User: What chemical problem does this site pose? The target is a bacterial FAS1-like dehydratase domain-containing protein, and the binder is a nanobody.

Target sequence: MEKTITLNAITEKEVELFRKATLTEAPEFPLTFATRFRELEFALLTDLKVDIQQLLHTDQSYVYHAPLKVGDVPEITTRIKENREKRGMQFVVLETLVKSGGELKITSEAQMVIRLKQGDSP

Starting nanobody: QVQLQESGGGLVQAGGSLRLSCAASGTDFRFGLYGWYRQAPGKEREFVATITSLGITNYADSVKGRFTISRDNAKNTVYLQMNSLKPEDTAVYYCAVILYWDPSKLYWGQGTQVTVSS

A model of the two together, with the target as the first chain:
Amino acid sequence: MEKTITLNAITEKEVELFRKATLTEAPEFPLTFATRFRELEFALLTDLKVDIQQLLHTDQSYVYHAPLKVGDVPEITTRIKENREKRGMQFVVLETLVKSGGELKITSEAQMVIRLKQGDSP
Amino acid sequence: QVQLQESGGGLVQAGGSLRLSCAASGTDFRFGLYGWYRQAPGKEREFVATITSLGITNYADSVKGRFTISRDNAKNTVYLQMNSLKPEDTAVYYCAVILYWDPSKLYWGQGTQVTVSS
Repeated sequence: MEKTITLNAITEKEVELFRKATLTEAPEFPLTFATRFRELEFALLTDLKVDIQQLLHTDQSYVYHAPLKVGDVPEITTRIKENREKRGMQFVVLETLVKSGGELKITSEAQMVIRLKQGDSP
Repeated sequence: QVQLQESGGGLVQAGGSLRLSCAASGTDFRFGLYGWYRQAPGKEREFVATITSLGITNYADSVKGRFTISRDNAKNTVYLQMNSLKPEDTAVYYCAVILYWDPSKLYWGQGTQVTVSS
């Protein structure tokens, strides 16, 4: 399962808002801005019918292949790499690719653990 | 600090419509996943609909085609248009948001009652 969208060109104001909202001392534009690319992660979790209220743990990693800058037009592709259930827990791994002008800029991976709330969960 | 205030709930006959509103303050409205959840008496709170900052929507199967989530960035407000209401839609409806930079925190409104009579 995979989703792709194209975002509007990155503005200086958007970058500044991310820095302020994260309370980052923001020496590096891509780190705080990369969390913004999580749009499709939550869309895919909803497609999987994940109850985000039961989110127990999340981990996020980023690989920066090339810098993003103001004026870039990001294309975001997020896919489900893994979706497993074990012992009343759901384990989901989501991969996001951020491209601009056809060039891969960022790869990120979100790992999530969700408690299943079924009354008959084994 | 994020604050969410719901309005628009009430009593309506089956087949009727209601529009819920959720006014958000204390954050940049553009960078969060907003949603509606509902809780019927004796049941757990369940997902109804979500909308991303770019307008990507998702719906619970039970409401698909009848409910529409939307947002108005100028008013910092998220809406839930509920059409063709059924008695099983009766619940307290909650607005919620997850901010993209801290998804471990789920912020909730205080809820608005929707009652659908047959």

Reply: The site is largely helical and mixes hydrophobic side chains with charged ones, so a binder has to cover greasy surface without stranding a charge away from water. Everything said here about binding, structures and outcomes alike, comes from computation rather than measurement. Numbering is sequential along each chain, not an antibody scheme.

User: Taking the starting nanobody as the working design, what does Asn58Pro in CDR2 do?

Reply: This mutant is predicted to bind far more weakly. Asn58 rests against target Thr46, whereas with proline no reliable complex emerges. Proline lacks a backbone NH and restricts the chain, which may distort this end of CDR2.

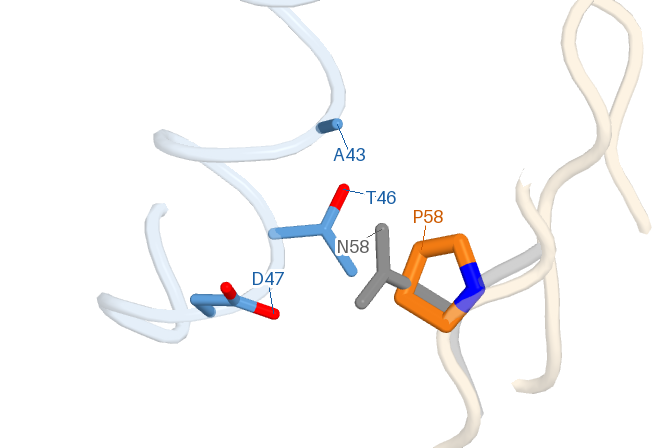
Asn58Pro overlaid on the earlier pose near target Ala43, Thr46 and Asp47, with the old side chain gray, the new one orange and target residues blue. The close-ups each come from a single predicted structure, whose polar contacts are dashed; the text goes by what most predictions agree on, which may be fewer bonds.

User: What about Ser53Asp, also in CDR2?

Reply: It scores about level with the working design, so serine stays. Ser53 hydrogen-bonds to target Glu39 through both side chain and backbone. Aspartate keeps the backbone bond and forms a salt bridge with target Arg36, but it also brings a negative charge close to Glu39. Attraction and repulsion plausibly cancel.

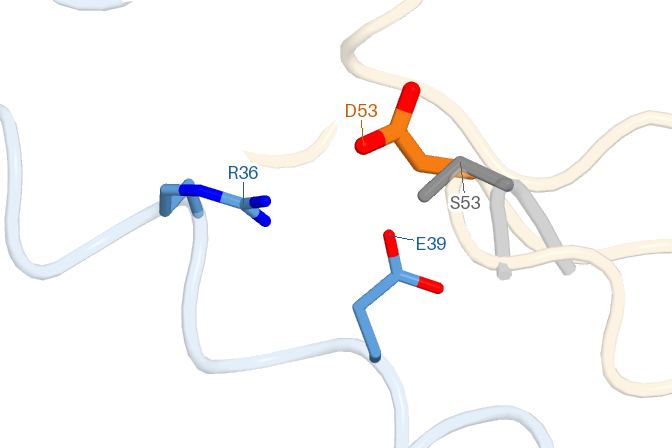
Ser53Asp with target Arg36 and Glu39.

User: And Leu54Phe, next door?

Reply: Leu54Phe is a better predicted binder and becomes the working design. Like leucine, phenylalanine touches target Leu7 and Glu39 and makes a backbone hydrogen bond to Glu39. Elsewhere, binder Leu33 reaches target Thr46 and binder Asn58 hydrogen-bonds to it, while binder Glu44 loses its salt bridge to target Lys117 and Ser53 its side-chain bond. The larger ring may fill this spot more fully.

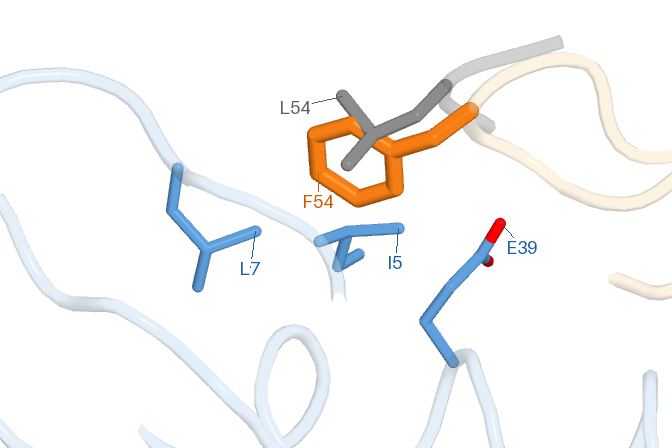
Leu54Phe with target Ile5, Leu7 and Glu39.

User: How does Ile98Gln/Trp101Gly in CDR3 fare?

Reply: The pair is computed to be highly unfavorable. Ile98 sits against target Phe42 and Ile52, and Trp101 against target Thr35; the mutant has no dependable placement. A polar amide on a hydrophobic patch could be responsible, as could a loop loosened by glycine.

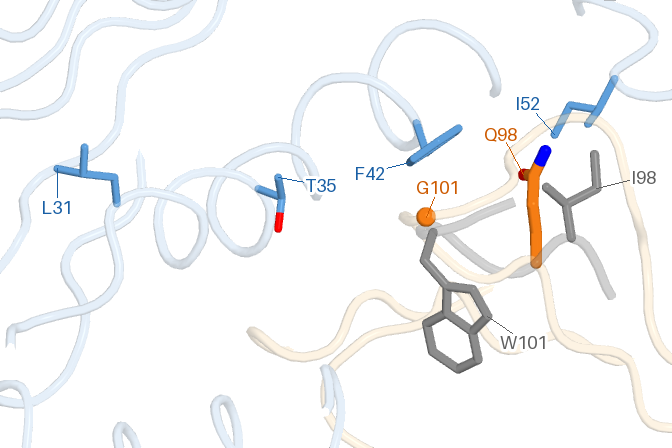
Ile98Gln/Trp101Gly with target Leu31, Thr35, Phe42 and Ile52.

User: What happens with Tyr100Leu in the same loop?

Reply: It scores below the working design. Tyr100 lies against target Arg38, Glu39 and Phe42, hydrogen-bonding to Glu39 and, through its backbone, to Arg38. Leucine touches only target Arg36 and Glu39 and makes neither bond. Tyrosine's broad ring and hydroxyl seem better suited to this half-polar surface.

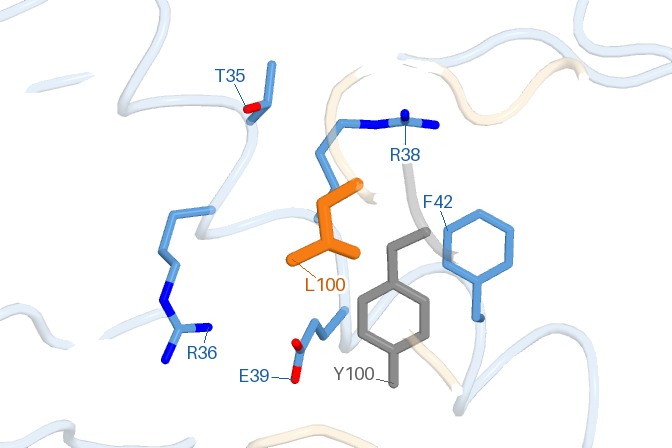
Tyr100Leu with target Thr35, Arg36, Arg38, Glu39 and Phe42.

User: Back in CDR2, what about Thr50Asp/Ser53Arg?

Reply: Predicted binding is far weaker. Thr50 only grazes target Thr46, and Ser53 makes its backbone bond to target Glu39; after the mutations, the prediction cannot settle on a complex. Aspartate may be left without a charge partner, or arginine may crowd target Arg36, but the pair does not separate these possibilities.

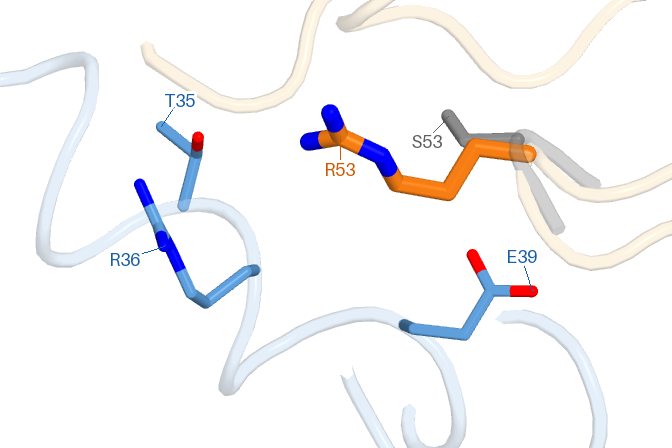
Ser53Arg overlaid on the earlier pose near target Thr35, Arg36 and Glu39.

User: And Ile56Lys, further along CDR2?

Reply: This is a much poorer predicted binder. Ile56 makes a nonpolar contact with target Ala43, and the lysine mutant cannot be placed with confidence. A long, charged side chain is probably a poor substitute for a compact hydrophobic one here, even with acidic target residues nearby.

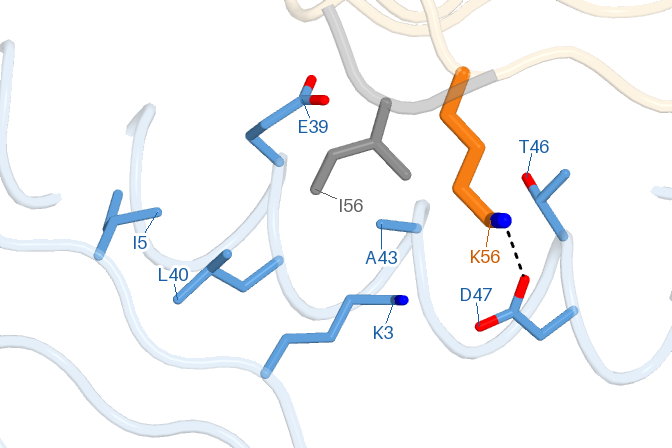
Ile56Lys with target Lys3, Ile5, Glu39, Leu40, Ala43, Thr46 and Asp47.

User: What does Thr50Leu do?

Reply: The mutant is predicted to bind more weakly. Leucine presses against target Thr46, which threonine hardly reaches, but binder Leu33 loses Thr46 and binder Thr52 loses target Ala43. Gains elsewhere, including the restored side-chain bond from Ser53, do not compensate. The added bulk appears to displace its neighbors.

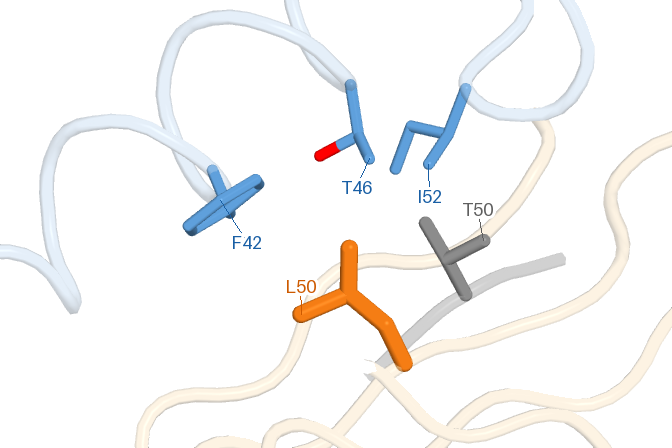
Thr50Leu with target Phe42, Thr46 and Ile52.

User: How about Phe31Leu/Tyr100Phe, in CDR1 and CDR3?

Reply: Together they are computed to be unfavorable. Leu31 keeps phenylalanine's contact with target Arg36 and adds target Phe18. Phe100 retains most of tyrosine's contacts but, lacking the hydroxyl, cannot hydrogen-bond to target Glu39. That loss would fit the Tyr100Leu result, although Leu31 may share the blame.

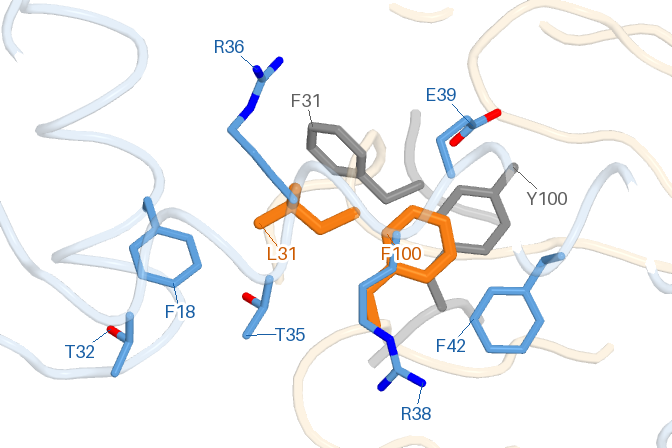
Phe31Leu/Tyr100Phe with target Phe18, Thr32, Thr35, Arg36, Arg38, Glu39 and Phe42.

User: What about Ser53Asn/Trp101Val, in CDR2 and CDR3?

Reply: This mutant is predicted to bind more tightly, and both mutations enter the working design. Asn53 keeps the backbone bond to target Glu39, and Val101 touches target Thr35 as tryptophan does. Binder Phe54 gains target Arg36, while binder Leu33 loses target Thr46. These small shifts do not clearly explain the gain or assign it to either mutation, but position 101 evidently can do without a large ring.

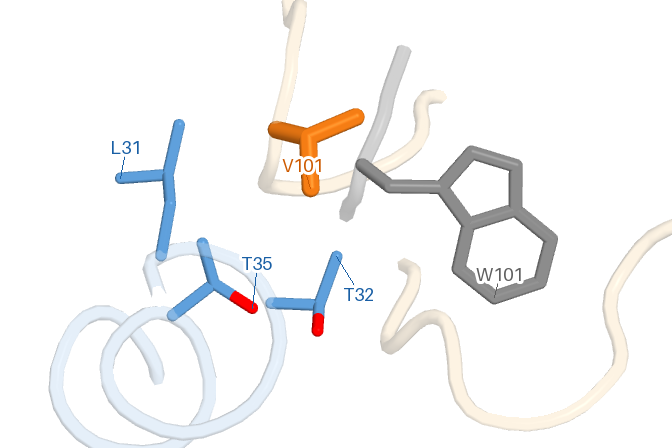
Trp101Val with target Leu31, Thr32 and Thr35.

User: And Thr52Arg/Ile56Leu, both in CDR2?

Reply: It scores far below the working design. Thr52 hydrogen-bonds to target Glu39 and touches target Ala43, while Ile56 contacts target Ile5 and Ala43. The mutant yields no trustworthy arrangement. Arginine could pair with glutamate in principle but may be too long for this space, and leucine's different branching may also matter.

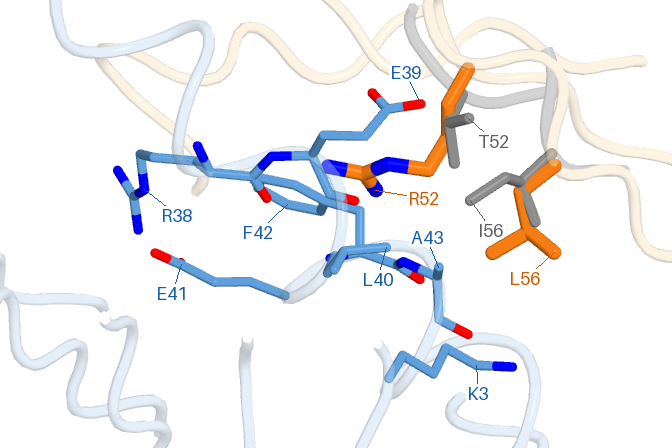
Thr52Arg/Ile56Leu overlaid on the earlier pose near target Lys3, Arg38, Glu39, Leu40, Glu41, Phe42 and Ala43.

User: How does Leu33Val/Val101Thr, in CDR1 and CDR3, compare?

Reply: It is computed to be strongly unfavorable. Leu33 nestles against target Phe42 and Ile52, and Val101 against target Thr35; with the mutations, the binding mode is uncertain. Valine may fall short of the hydrophobic patch, and threonine puts a hydroxyl where a methyl was. Either could be costly.

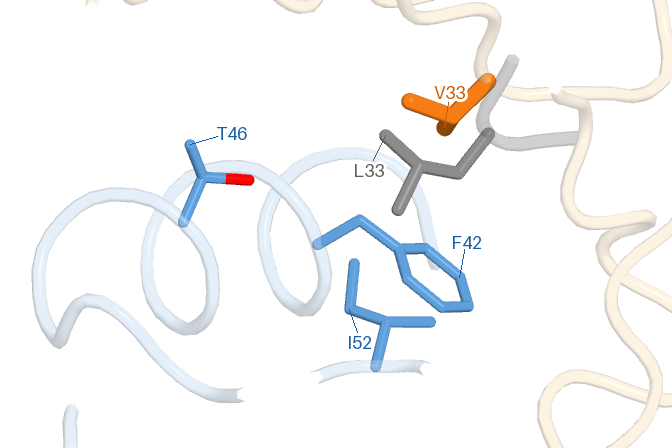
Leu33Val with target Phe42, Thr46 and Ile52.

User: What does Leu106Phe do, late in CDR3?

Reply: It makes a poorer predicted binder. Leu106 touches target Gln53; phenylalanine keeps that and adds target Ile52, while binder Phe31 gains target Phe18. The contacts do not explain the decline, a reminder that touching more of the target need not mean fitting it better.

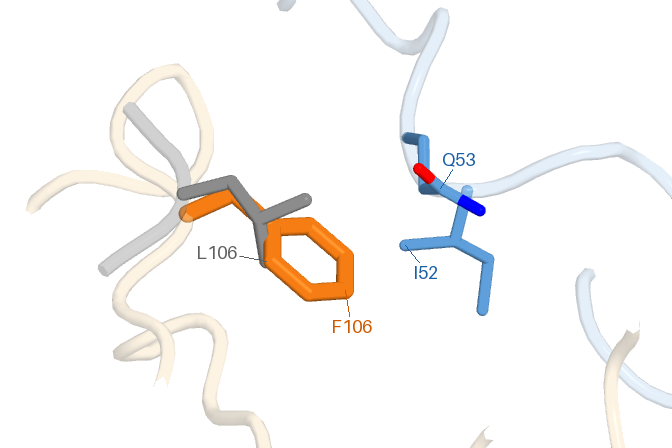
Leu106Phe with target Ile52 and Gln53.

User: And Tyr100His?

Reply: Histidine scores far below tyrosine. Tyr100 here spans target Thr35, Arg38, Glu39 and Phe42, with its hydrogen bonds intact, whereas the mutant finds no convincing position on the target. The smaller, more polar ring probably cannot both cover Phe42 and reach Glu39.

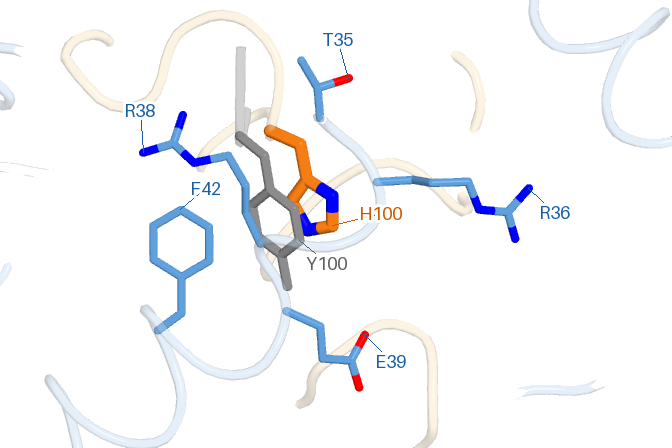
Tyr100His with target Thr35, Arg36, Arg38, Glu39 and Phe42.

User: What about Phe54Leu/Asn58Glu in CDR2?

Reply: The mutant is predicted to bind much more weakly. Phe54 covers target Leu7, Arg36 and Glu39, and Asn58 hydrogen-bonds to the side chain and backbone of target Thr46. No credible complex remains. Restoring leucine undoes an earlier gain, but the starting design holds its position with leucine, which casts suspicion on glutamate. It cannot donate hydrogen bonds as asparagine does, and it brings a negative charge near target Asp47.

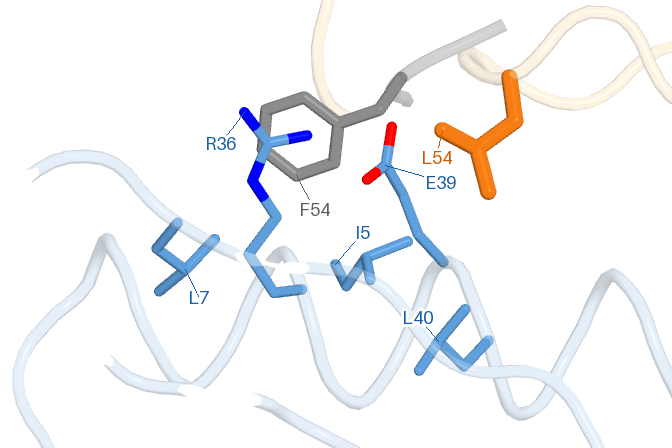
Phe54Leu with target Ile5, Leu7, Arg36, Glu39 and Leu40.

User: How does Phe29Val/Phe31Glu in CDR1 fare?

Reply: The pair is computed to be favorable and is carried into the working design. Phe29 has no consistent contact, whereas Val29 sits against target Phe18 and Ala21. Glu31 keeps phenylalanine's contact with target Arg36, adds a salt bridge to it and touches Phe18. Binder Asp28 also reaches target Leu17, though Tyr100 loses its backbone bond to target Arg38. Closer packing and charge pairing may both help, but neither mutation is tested alone.

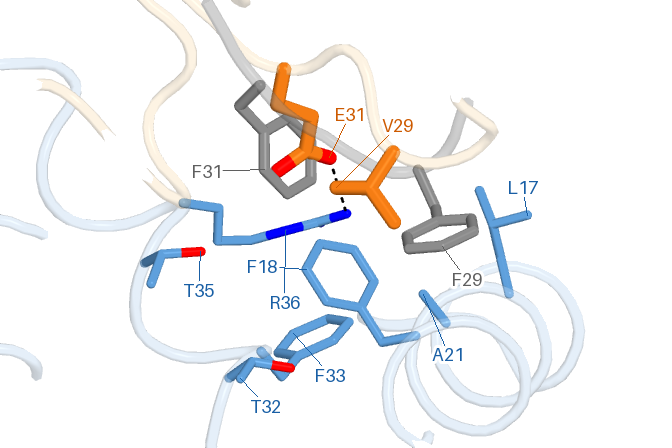
Phe29Val/Phe31Glu with target Leu17, Phe18, Ala21, Thr32, Phe33, Thr35 and Arg36.

User: What happens with Leu33Ile, in the same loop?

Reply: It is a far poorer predicted binder. Leu33 now touches target Phe42, Thr46 and Ile52. Isoleucine keeps Phe42 and Ile52 but loses Thr46, and binder Asn58 loses a hydrogen bond to that threonine. Binder Pro103 also shifts from target Thr58 to His57. The two side chains are isomers, so shape is the likely cause: branching next to the backbone may fit badly here, as it may for valine.

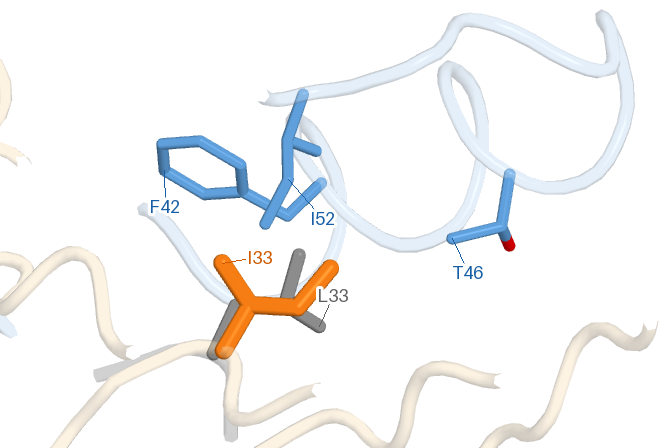
Leu33Ile with target Phe42, Thr46 and Ile52.

User: And Leu33Lys/Ser104Gly, in CDR1 and CDR3?

Reply: This mutant scores far below the working design, and where it would sit is unresolved. Lysine puts a charge where leucine meets target Phe42 and Ile52, while Ser104 merely brushes target Thr58. Burying that charge is the likelier problem, though glycine could also loosen CDR3.

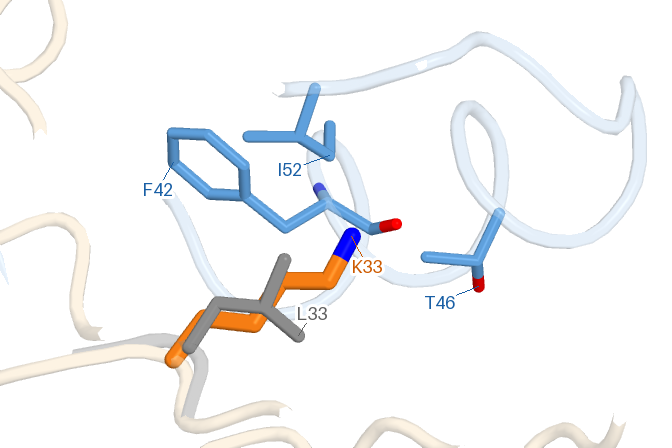
Leu33Lys overlaid on the earlier pose near target Phe42, Thr46 and Ile52.

User: What about Thr50Asp/Thr52Ser in CDR2?

Reply: The combination is computed to be very unfavorable. Thr50 skims target Thr46, and Thr52 hydrogen-bonds to target Glu39 while touching Ala43; the mutant has no well-defined complex. Serine keeps the hydroxyl but gives up a methyl group. Asp50 appears in both this mutant and Thr50Asp/Ser53Arg, which suggests, without proving, that a negative charge is unwelcome there.

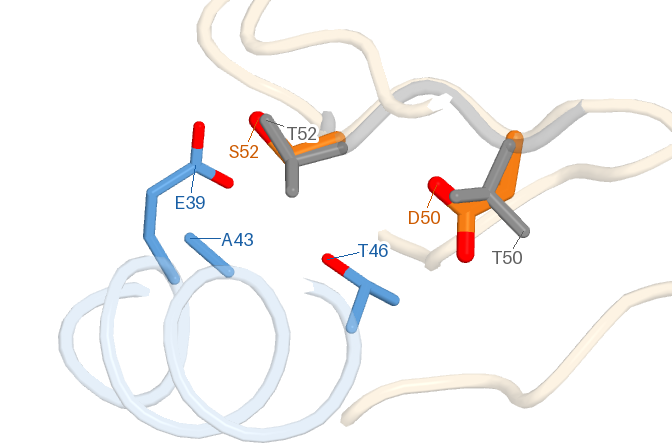
Thr50Asp/Thr52Ser overlaid on the earlier pose near target Glu39, Ala43 and Thr46.

User: Which design comes out best overall?

Reply: The one carrying Phe29Val/Phe31Glu/Ser53Asn/Leu54Phe/Trp101Val. It is predicted to bind far more tightly than the starting nanobody, and its interface is modelled with confidence.

Final sequence: QVQLQESGGGLVQAGGSLRLSCAASGTDVREGLYGWYRQAPGKEREFVATITNFGITNYADSVKGRFTISRDNAKNTVYLQMNSLKPEDTAVYYCAVILYVDPSKLYWGQGTQVTVSS

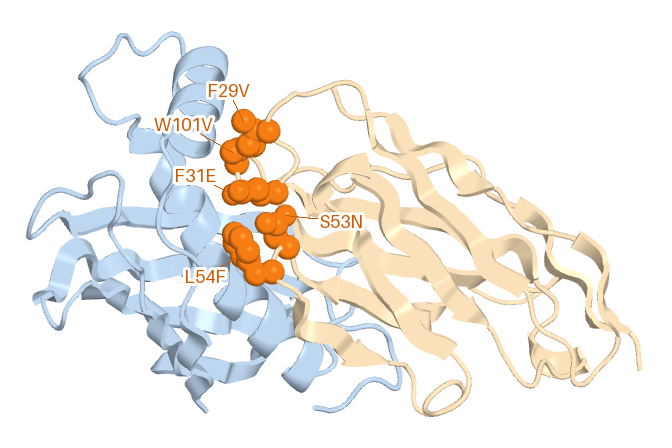
The whole final complex, with the target pale blue, the binder pale orange and side chains that differ from the start as orange spheres.

User: So what does this target want from a binder?

Reply: The predictions favor a close hydrophobic fit over target Phe42 and Ile52, supplied by binder Leu33 and Ile98, with leucine's particular shape preferred at 33. They favor hydrogen bonds around target Glu39, from binder Thr52, Tyr100 and the backbone at 53 and 54. Tyrosine outperforms every replacement tried at 100, and phenylalanine beats leucine at 54. Further along the target helix, Ala43 is matched by hydrophobic binder Ile56, and Thr46 by the neutral amide of binder Asn58.

At the edge, the predictions favor binder Val29 against target Phe18 and Ala21 together with Glu31 facing target Arg36. Asn53 and Val101 are likewise supported only as a pair.

They disfavor isoleucine at binder position 33, lysine at 56, proline at 58, leucine at 50 and phenylalanine at 106. With less certainty, because the evidence comes from paired mutations, they also argue against charges at 33, 50, 52 and 58, arginine at 53, glutamine at 98 and glycine in CDR3.